# Interface mutations in a minibinder against a Bacillota DUF86 protein

The helical site on this DUF86 domain-containing protein from Bacillota mixes hydrophobic and aromatic side chains with charged and polar ones. A binder must cover the nonpolar surface while leaving the neighboring polar groups with either water or a suitable partner.

Target sequence: MTKDIISLINKKLKELEQNLIFLKNVSFEINRENLKKDIIRYWGIERGIHICIESVIDIANILISSSEIEKPSTYRETILILSELDIIPKNFSKDLAKMVGFRNILVHDYINIDEEIILDVLNNKLNDFIRFTSYINKWVKENY

Starting 64-residue minibinder: GKTQEELMEEFLKESEEIFENAEGLTSLEVFRKFLEVTWNYIPDLSSDNLDIGMIIFMRKLKNR

Modelled complex:
């Protein structure tokens, strides 16, 4: 594994971590009733979730591109390959792959995103991003 | 090996110790130290206990 690949992964991890702190902090304050009361905060939440998901996909693509495995056609398959590389556990890869599927919803319906998806990510999925960062950092330490 | 109770006690203690040397650090810098602590406990600590520890830590970070 080259130093350039590790540097690129670390850059993506920093971006993910910055957005995770923001999302975790607002998750303590956000509920169904107040989610859209501050429209700029709401747009920041949506954008932060999108960036977290893209950071996961980007890191996965970097890792796959450095391997002999053929690039898959979907984001879900990209995440599942990380378990084949022994980077993340199989059960976690399945859970993470489902969350990555929200990316298409976020991109295609930017103005009319279902609030329930936003609330579900804030309340139930942020720890999955944290787990992902921990697995990637462990892998970087073991291979660097 | 260690029991879940032993792992949880160690995880919480190490996580709390981060704040003892955190003067002058940003919340992001403290959070990154916490991530380093979590690396040592994955996968041995259960997912439920890890989630509880993350909640405890993040609340203390917010109130710092």
């Amino acid at each position: 594994m080259t130093k350039d690949i590790i540097s690129l992964i670390n850059k993506k991890l920093k971006e993910l971590e910055q957005n995770l702190i923001f999302l975790k902090n607002v998750s303590f304050e956000i509920n169904r009733e107040n989610l859209k009361k501050d429209i700029i905060r709401y747009w920041g939440i949506e954008r932060g979730i999108h960036i977290c998901i893209e950071s996961v996909i980007d890191i996965a693509n970097i890792l796959i591109s450095s391997s002999e495995i053929e690039k898959p056609s979907t984001y879900r398959e990209t995440i599942l390959i990380l378990s084949e590389l022994d980077i993340i556990p199989k059960n976690f890869s399945k859970d993470l792959a489902k969350m990555v599927g929200f990316r298409n919803i976020l991109v295609h319906d930017y103005i009319n995103i279902d609030e329930e998806i936003i609330l579900d990510v804030l309340n139930n999925k942020l720890n999955d991003f944290i787990r992902f960062t921990s697995y990637i950092n462990k892998w970087v330490k073991e291979n660097y | 090996g260690k029991t879940q109770e032993e792992l949880m006690e160690e995880f919480l203690k190490e996580s709390e110790e981060i704040f003892e040397n955190a003067e002058g650090l940003t919340s992001l810098e403290v959070f990154r130290k916490f991530l380093e602590v979590t690396w040592n406990y994955i996968p041995d600590l259960s997912s439920d206990n890890l989630d509880i520890g993350m909640i405890i830590f993040m609340r203390k970070l917010k109130n710092r």

All structures here, and every gain, loss or absence of change, are computed estimates rather than measurements. Each candidate is made from, and compared with, the best design so far, called the baseline.

## D to S at position 51 and R to F at position 59

This pair of mutations is predicted to impair binding. In binder helix 3, D51 hydrogen-bonds to target N127 and forms a salt bridge with target R131, while R59 lies against target F28. The candidate has no reliable bound structure, and neither mutation can be blamed individually.

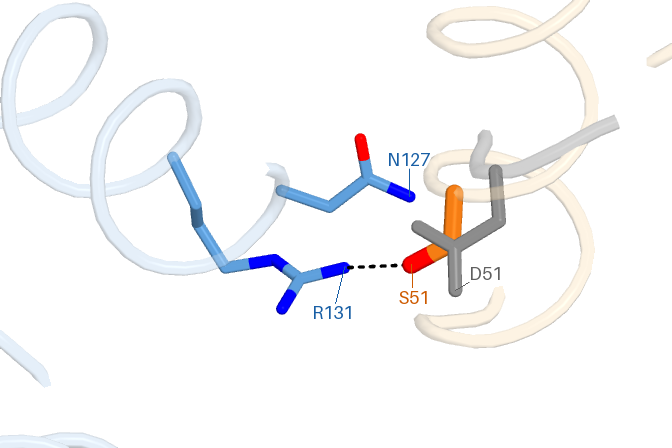
D to S at position 51, with the old side chain gray, the new one orange, and target N127 and R131 blue. These views use one predicted model apiece and draw its polar contacts as dashes; the description keeps to bonds found in a majority of the models.

## L to A at position 28

Predicted binding is weaker with alanine. The leucine, in binder helix 2, contacts target E17, Q18 and I21. A methyl group probably cannot span that surface, although the candidate's placement is too uncertain to confirm this.

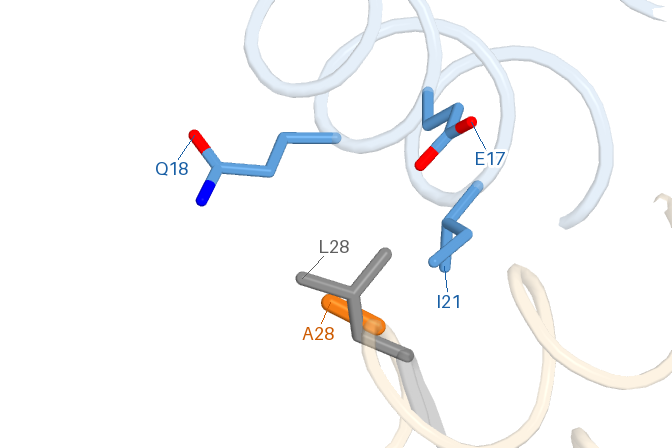
L to A at position 28, with target E17, Q18 and I21.

## F to L at position 31

Leucine at this helix 2 position is computed to be unfavorable. The original ring rests against target E17, L20, I21 and I130. No dependable pose emerges, but a smaller side chain plausibly fills this mostly hydrophobic patch less well.

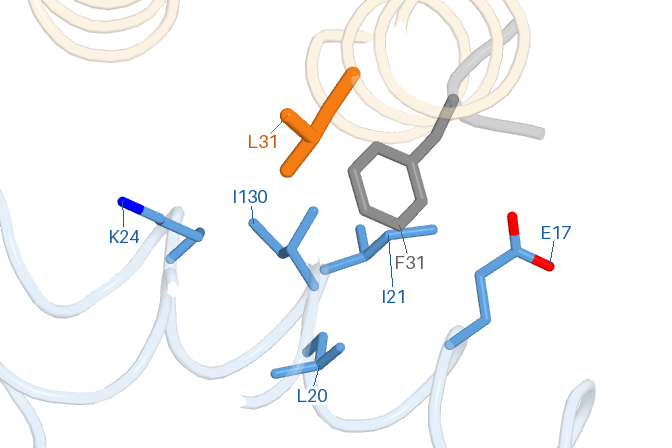
F to L at position 31, with target E17, L20, I21, K24 and I130.

## W to G at position 39

Glycine leaves predicted binding essentially unchanged. The helix 2 tryptophan contacts target S134, N137 and K141, whereas glycine only grazes target S134 and K138. Binder R32 also shifts its packing from target K14 to E17. The large ring apparently adds little on this polar surface, and the starting design remains the baseline.

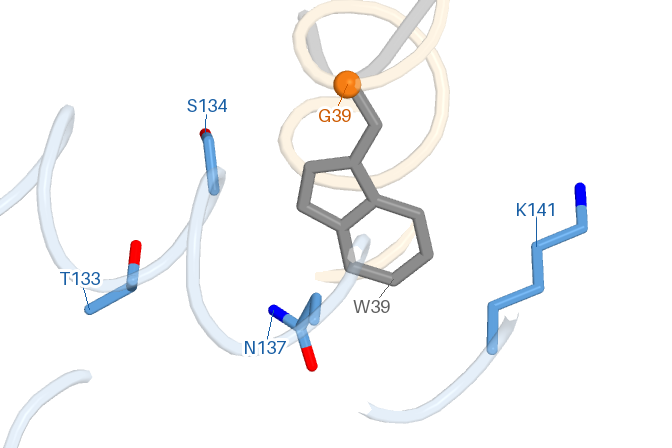
W to G at position 39, with target T133, S134, N137 and K141.

## I to D at position 55

Aspartate is predicted to boost binding greatly. The isoleucine in helix 3 has no persistent target contact, but the new carboxylate forms a salt bridge with target K24 and a hydrogen bond with target N127. Binder L50 also gains contact with target R131. Pairing an idle position with two polar partners likely explains the gain, and this candidate becomes the baseline.

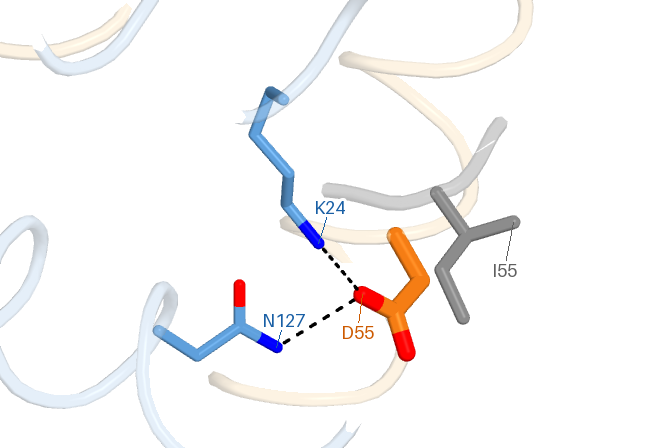
I to D at position 55, with target K24 and N127.

## M to I at position 58

Isoleucine here is predicted to diminish binding. Both side chains reach from helix 3 to target K24 and F28, but binder L50 loses its contact with target R131. A branched residue may fit less comfortably than flexible methionine.

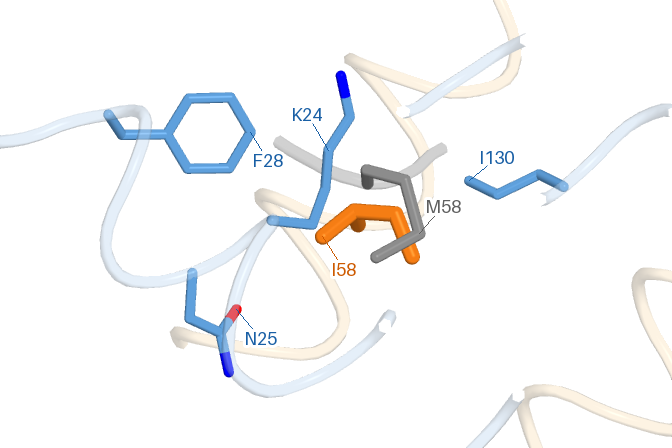
M to I at position 58, with target K24, N25, F28 and I130.

## L to M at position 28

Methionine is computed to be neutral and is not retained. It preserves the contacts with target E17, Q18 and I21, while binder K62 stops packing against target F28. Together with the alanine result, this suggests that nonpolar bulk matters more here than exact shape.

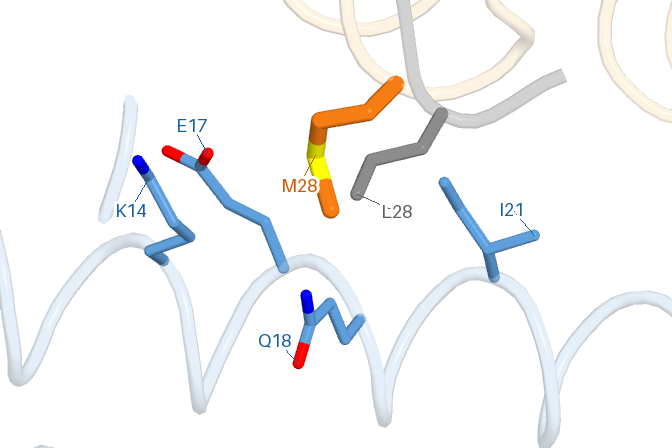
L to M at position 28, with target K14, E17, Q18 and I21.

## R to Y at position 32

Predicted binding is much weaker with tyrosine. The helix 2 arginine lies against target K14 and forms a salt bridge with target E17. Tyrosine cannot supply that positive charge, a likely cause, though the candidate cannot be placed with confidence.

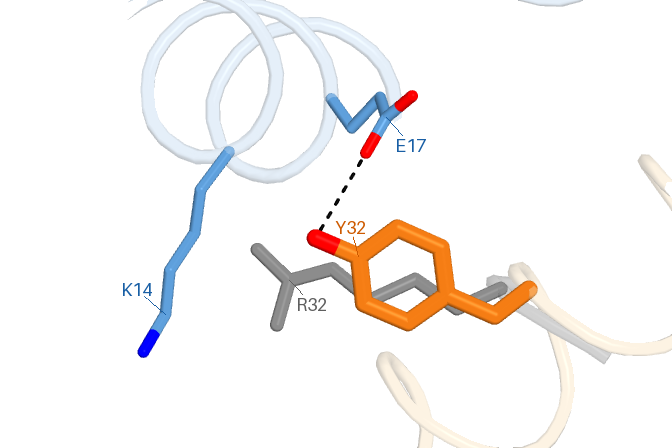
R to Y at position 32, with target K14 and E17.

## D to E at position 51

The longer acid makes little difference to predicted binding. It gives up the salt bridge with target R131, contacts target N127 and approaches the like charge of target D128. New packing of binder L35 against target T133 and S134 may compensate. The baseline keeps aspartate.

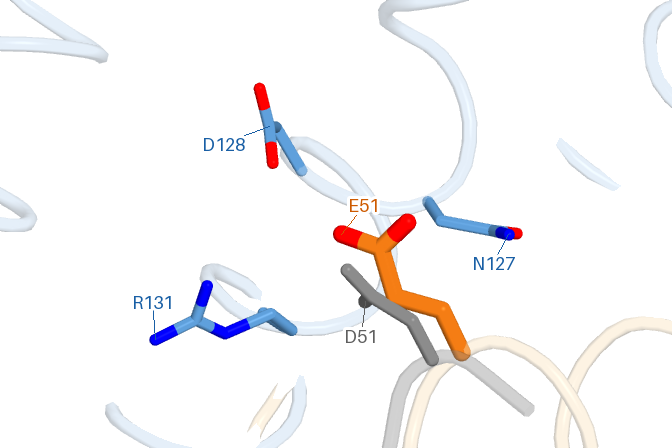
D to E at position 51, with target N127, D128 and R131.

## F to I at position 31

Isoleucine is computed to be strongly unfavorable. The baseline phenylalanine touches target E17, I21 and I130, of which only I21 remains in contact. The shorter, branched side chain seems unable to bridge the patch.

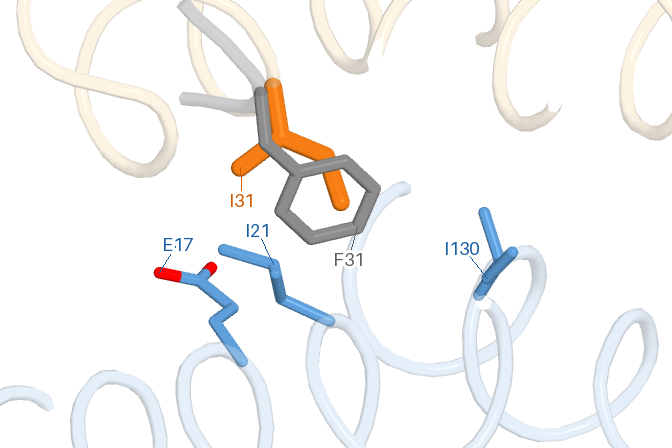
F to I at position 31, with target E17, I21 and I130.

## P to D at position 43

This loop mutation is predicted to improve binding substantially. Proline merely brushes target K138, whereas aspartate forms a salt bridge with it, the probable source of the gain. Binder R32 adds a hydrogen bond to target N137, and binder I42 meets target R131. Binder T38 loses its hydrogen bond to target S134, and binder K62 its packing against target F28. D43 joins D55 in the baseline.

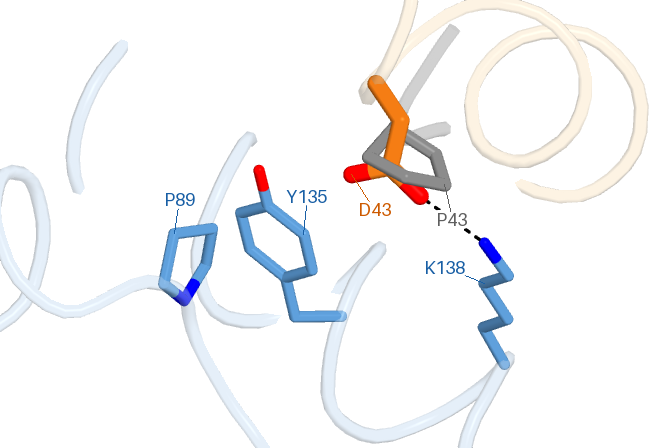
P to D at position 43, with target P89, Y135 and K138.

## S to T at position 46 and M to I at position 54

Predicted binding holds steady with this pair, so the baseline stands. Neither residue at loop position 46 consistently touches the target. In helix 3, isoleucine keeps methionine's contacts with target N127 and I130 but not R131, a loss that appears tolerable in this combination.

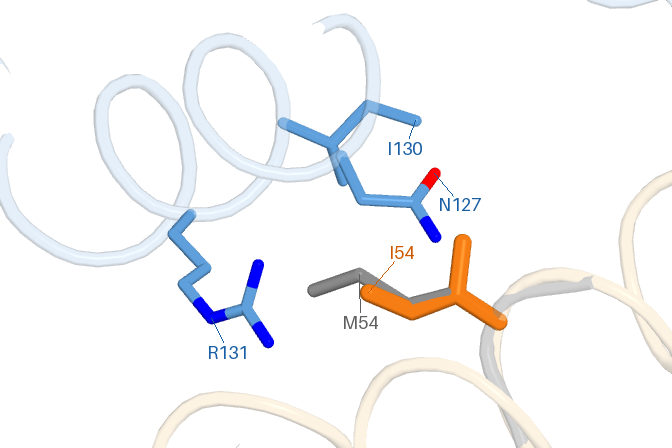
M to I at position 54, with target N127, I130 and R131.

## F to V at position 31

Valine is predicted to impair binding severely. Like isoleucine, it retains target I21 and loses target E17 and I130. All three aliphatic replacements thus point to a need for the ring's reach and breadth.

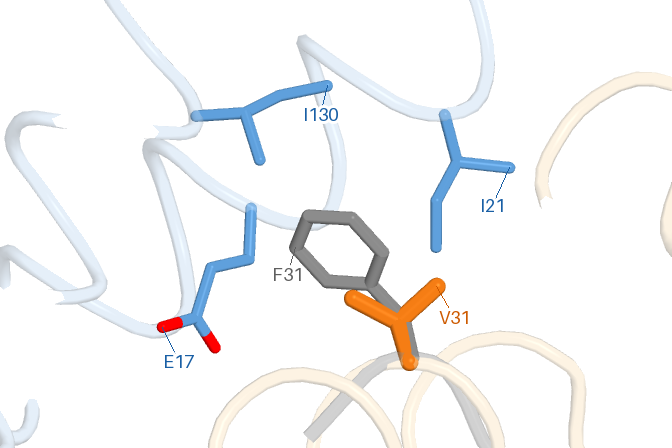
F to V at position 31, with target E17, I21 and I130.

## S to I at position 27 and W to D at position 39

Together these helix 2 mutations are computed to be unfavorable. Position 27 contacts target I21 either way. At position 39, aspartate keeps contact with target K138 but loses target N137, K141 and a backbone hydrogen bond to target S134. Binder R32 also leaves target K14. Since glycine is tolerated at position 39, losing the ring is an unlikely explanation alone, and either new residue could be responsible.

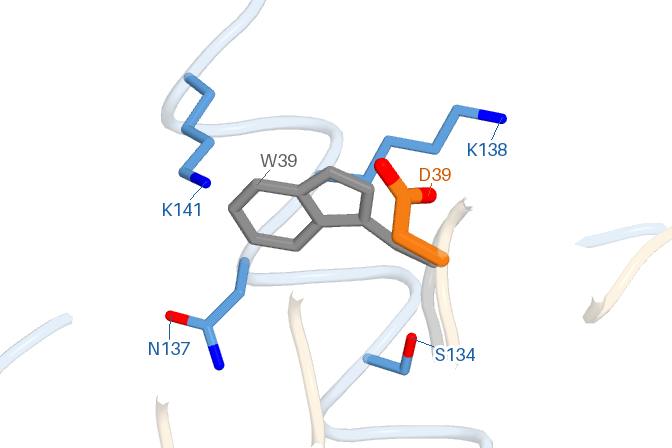
W to D at position 39, with target S134, N137, K138 and K141.

## M to L at position 58

With leucine, predicted binding is weaker. Methionine in this baseline contacts target I21, K24 and F28, and leucine misses I21. As with isoleucine, the result suggests that a long, unbranched chain suits this spot.

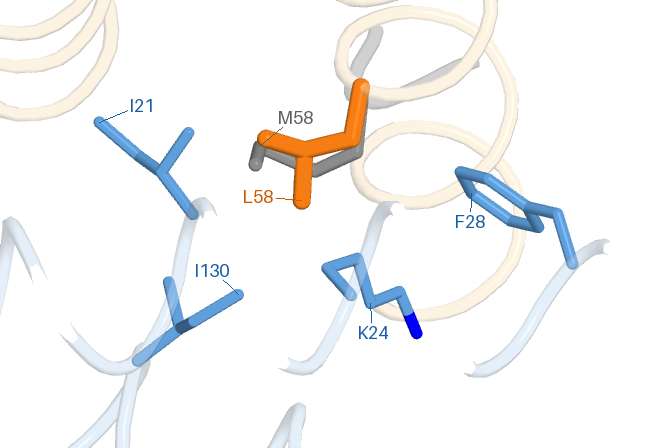
M to L at position 58, with target I21, K24, F28 and I130.

## L to R at position 35 and W to G at position 39

This helix 2 pair is computed to be favorable, and both mutations are kept. Arginine preserves leucine's packing against target E17 and S134 and the backbone hydrogen bond to S134. It adds packing against target T133 and N137, a salt bridge with E17 and a hydrogen bond to N137. Glycine gives up tryptophan's contacts, only skimming target S134 and K138.

Elsewhere, binder F31 gains target L20, and binder E36 engages target N137 and K141. Binder L28 loses target Q18, and binder R32 loses target K14 and N137. Glycine alone is neutral on an earlier baseline, which hints that arginine drives the gain, but arginine is never tested alone and may need the vacated space.

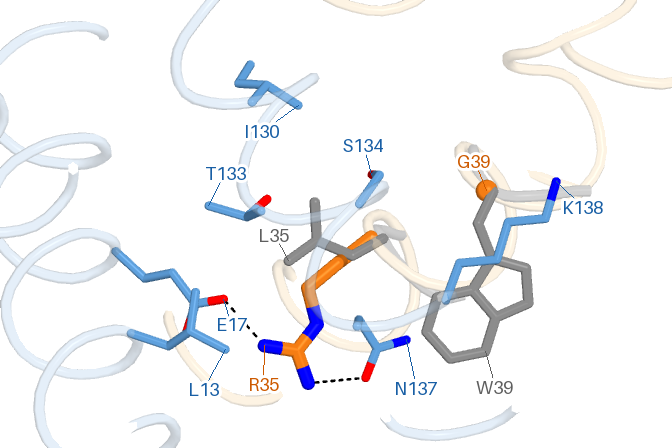
L to R at position 35 and W to G at position 39, with target L13, E17, I130, T133, S134, N137 and K138.

## The resulting design

The best design carries R35, G39, D43 and D55. Its interface is modelled with confidence, and its predicted binding is much stronger than that of the start.

Final sequence: GKTQEELMEEFLKESEEIFENAEGLTSLEVFRKFREVTGNYIDDLSSDNLDIGMDIFMRKLKNR

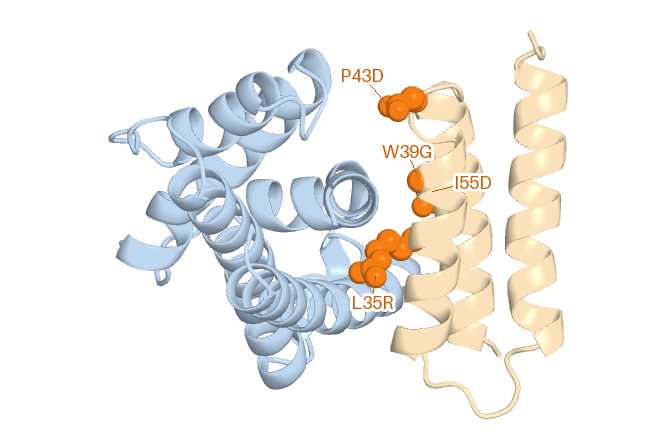
The whole final complex, with the target pale blue, the binder pale orange and side chains that differ from the start as orange spheres.

## What this target wants from a binder

The predictions favor a hydrophobic center over target L20, I21, F28 and I130, built from phenylalanine at binder position 31 and methionine at 58, with leucine or methionine nearby at 28. Around it, they favor complementary charges: binder arginines at 32 and 35 for target E17, and binder aspartates at 43 and 55 for target K138 and K24, respectively. Binder position 51 accepts either acid, and position 39 needs no large side chain.

The predictions argue against smaller aliphatic residues at binder position 31, branched ones at 58, alanine at 28 and tyrosine at 32. They also disfavor binder S51 with F59, and I27 with D39, although only as pairs.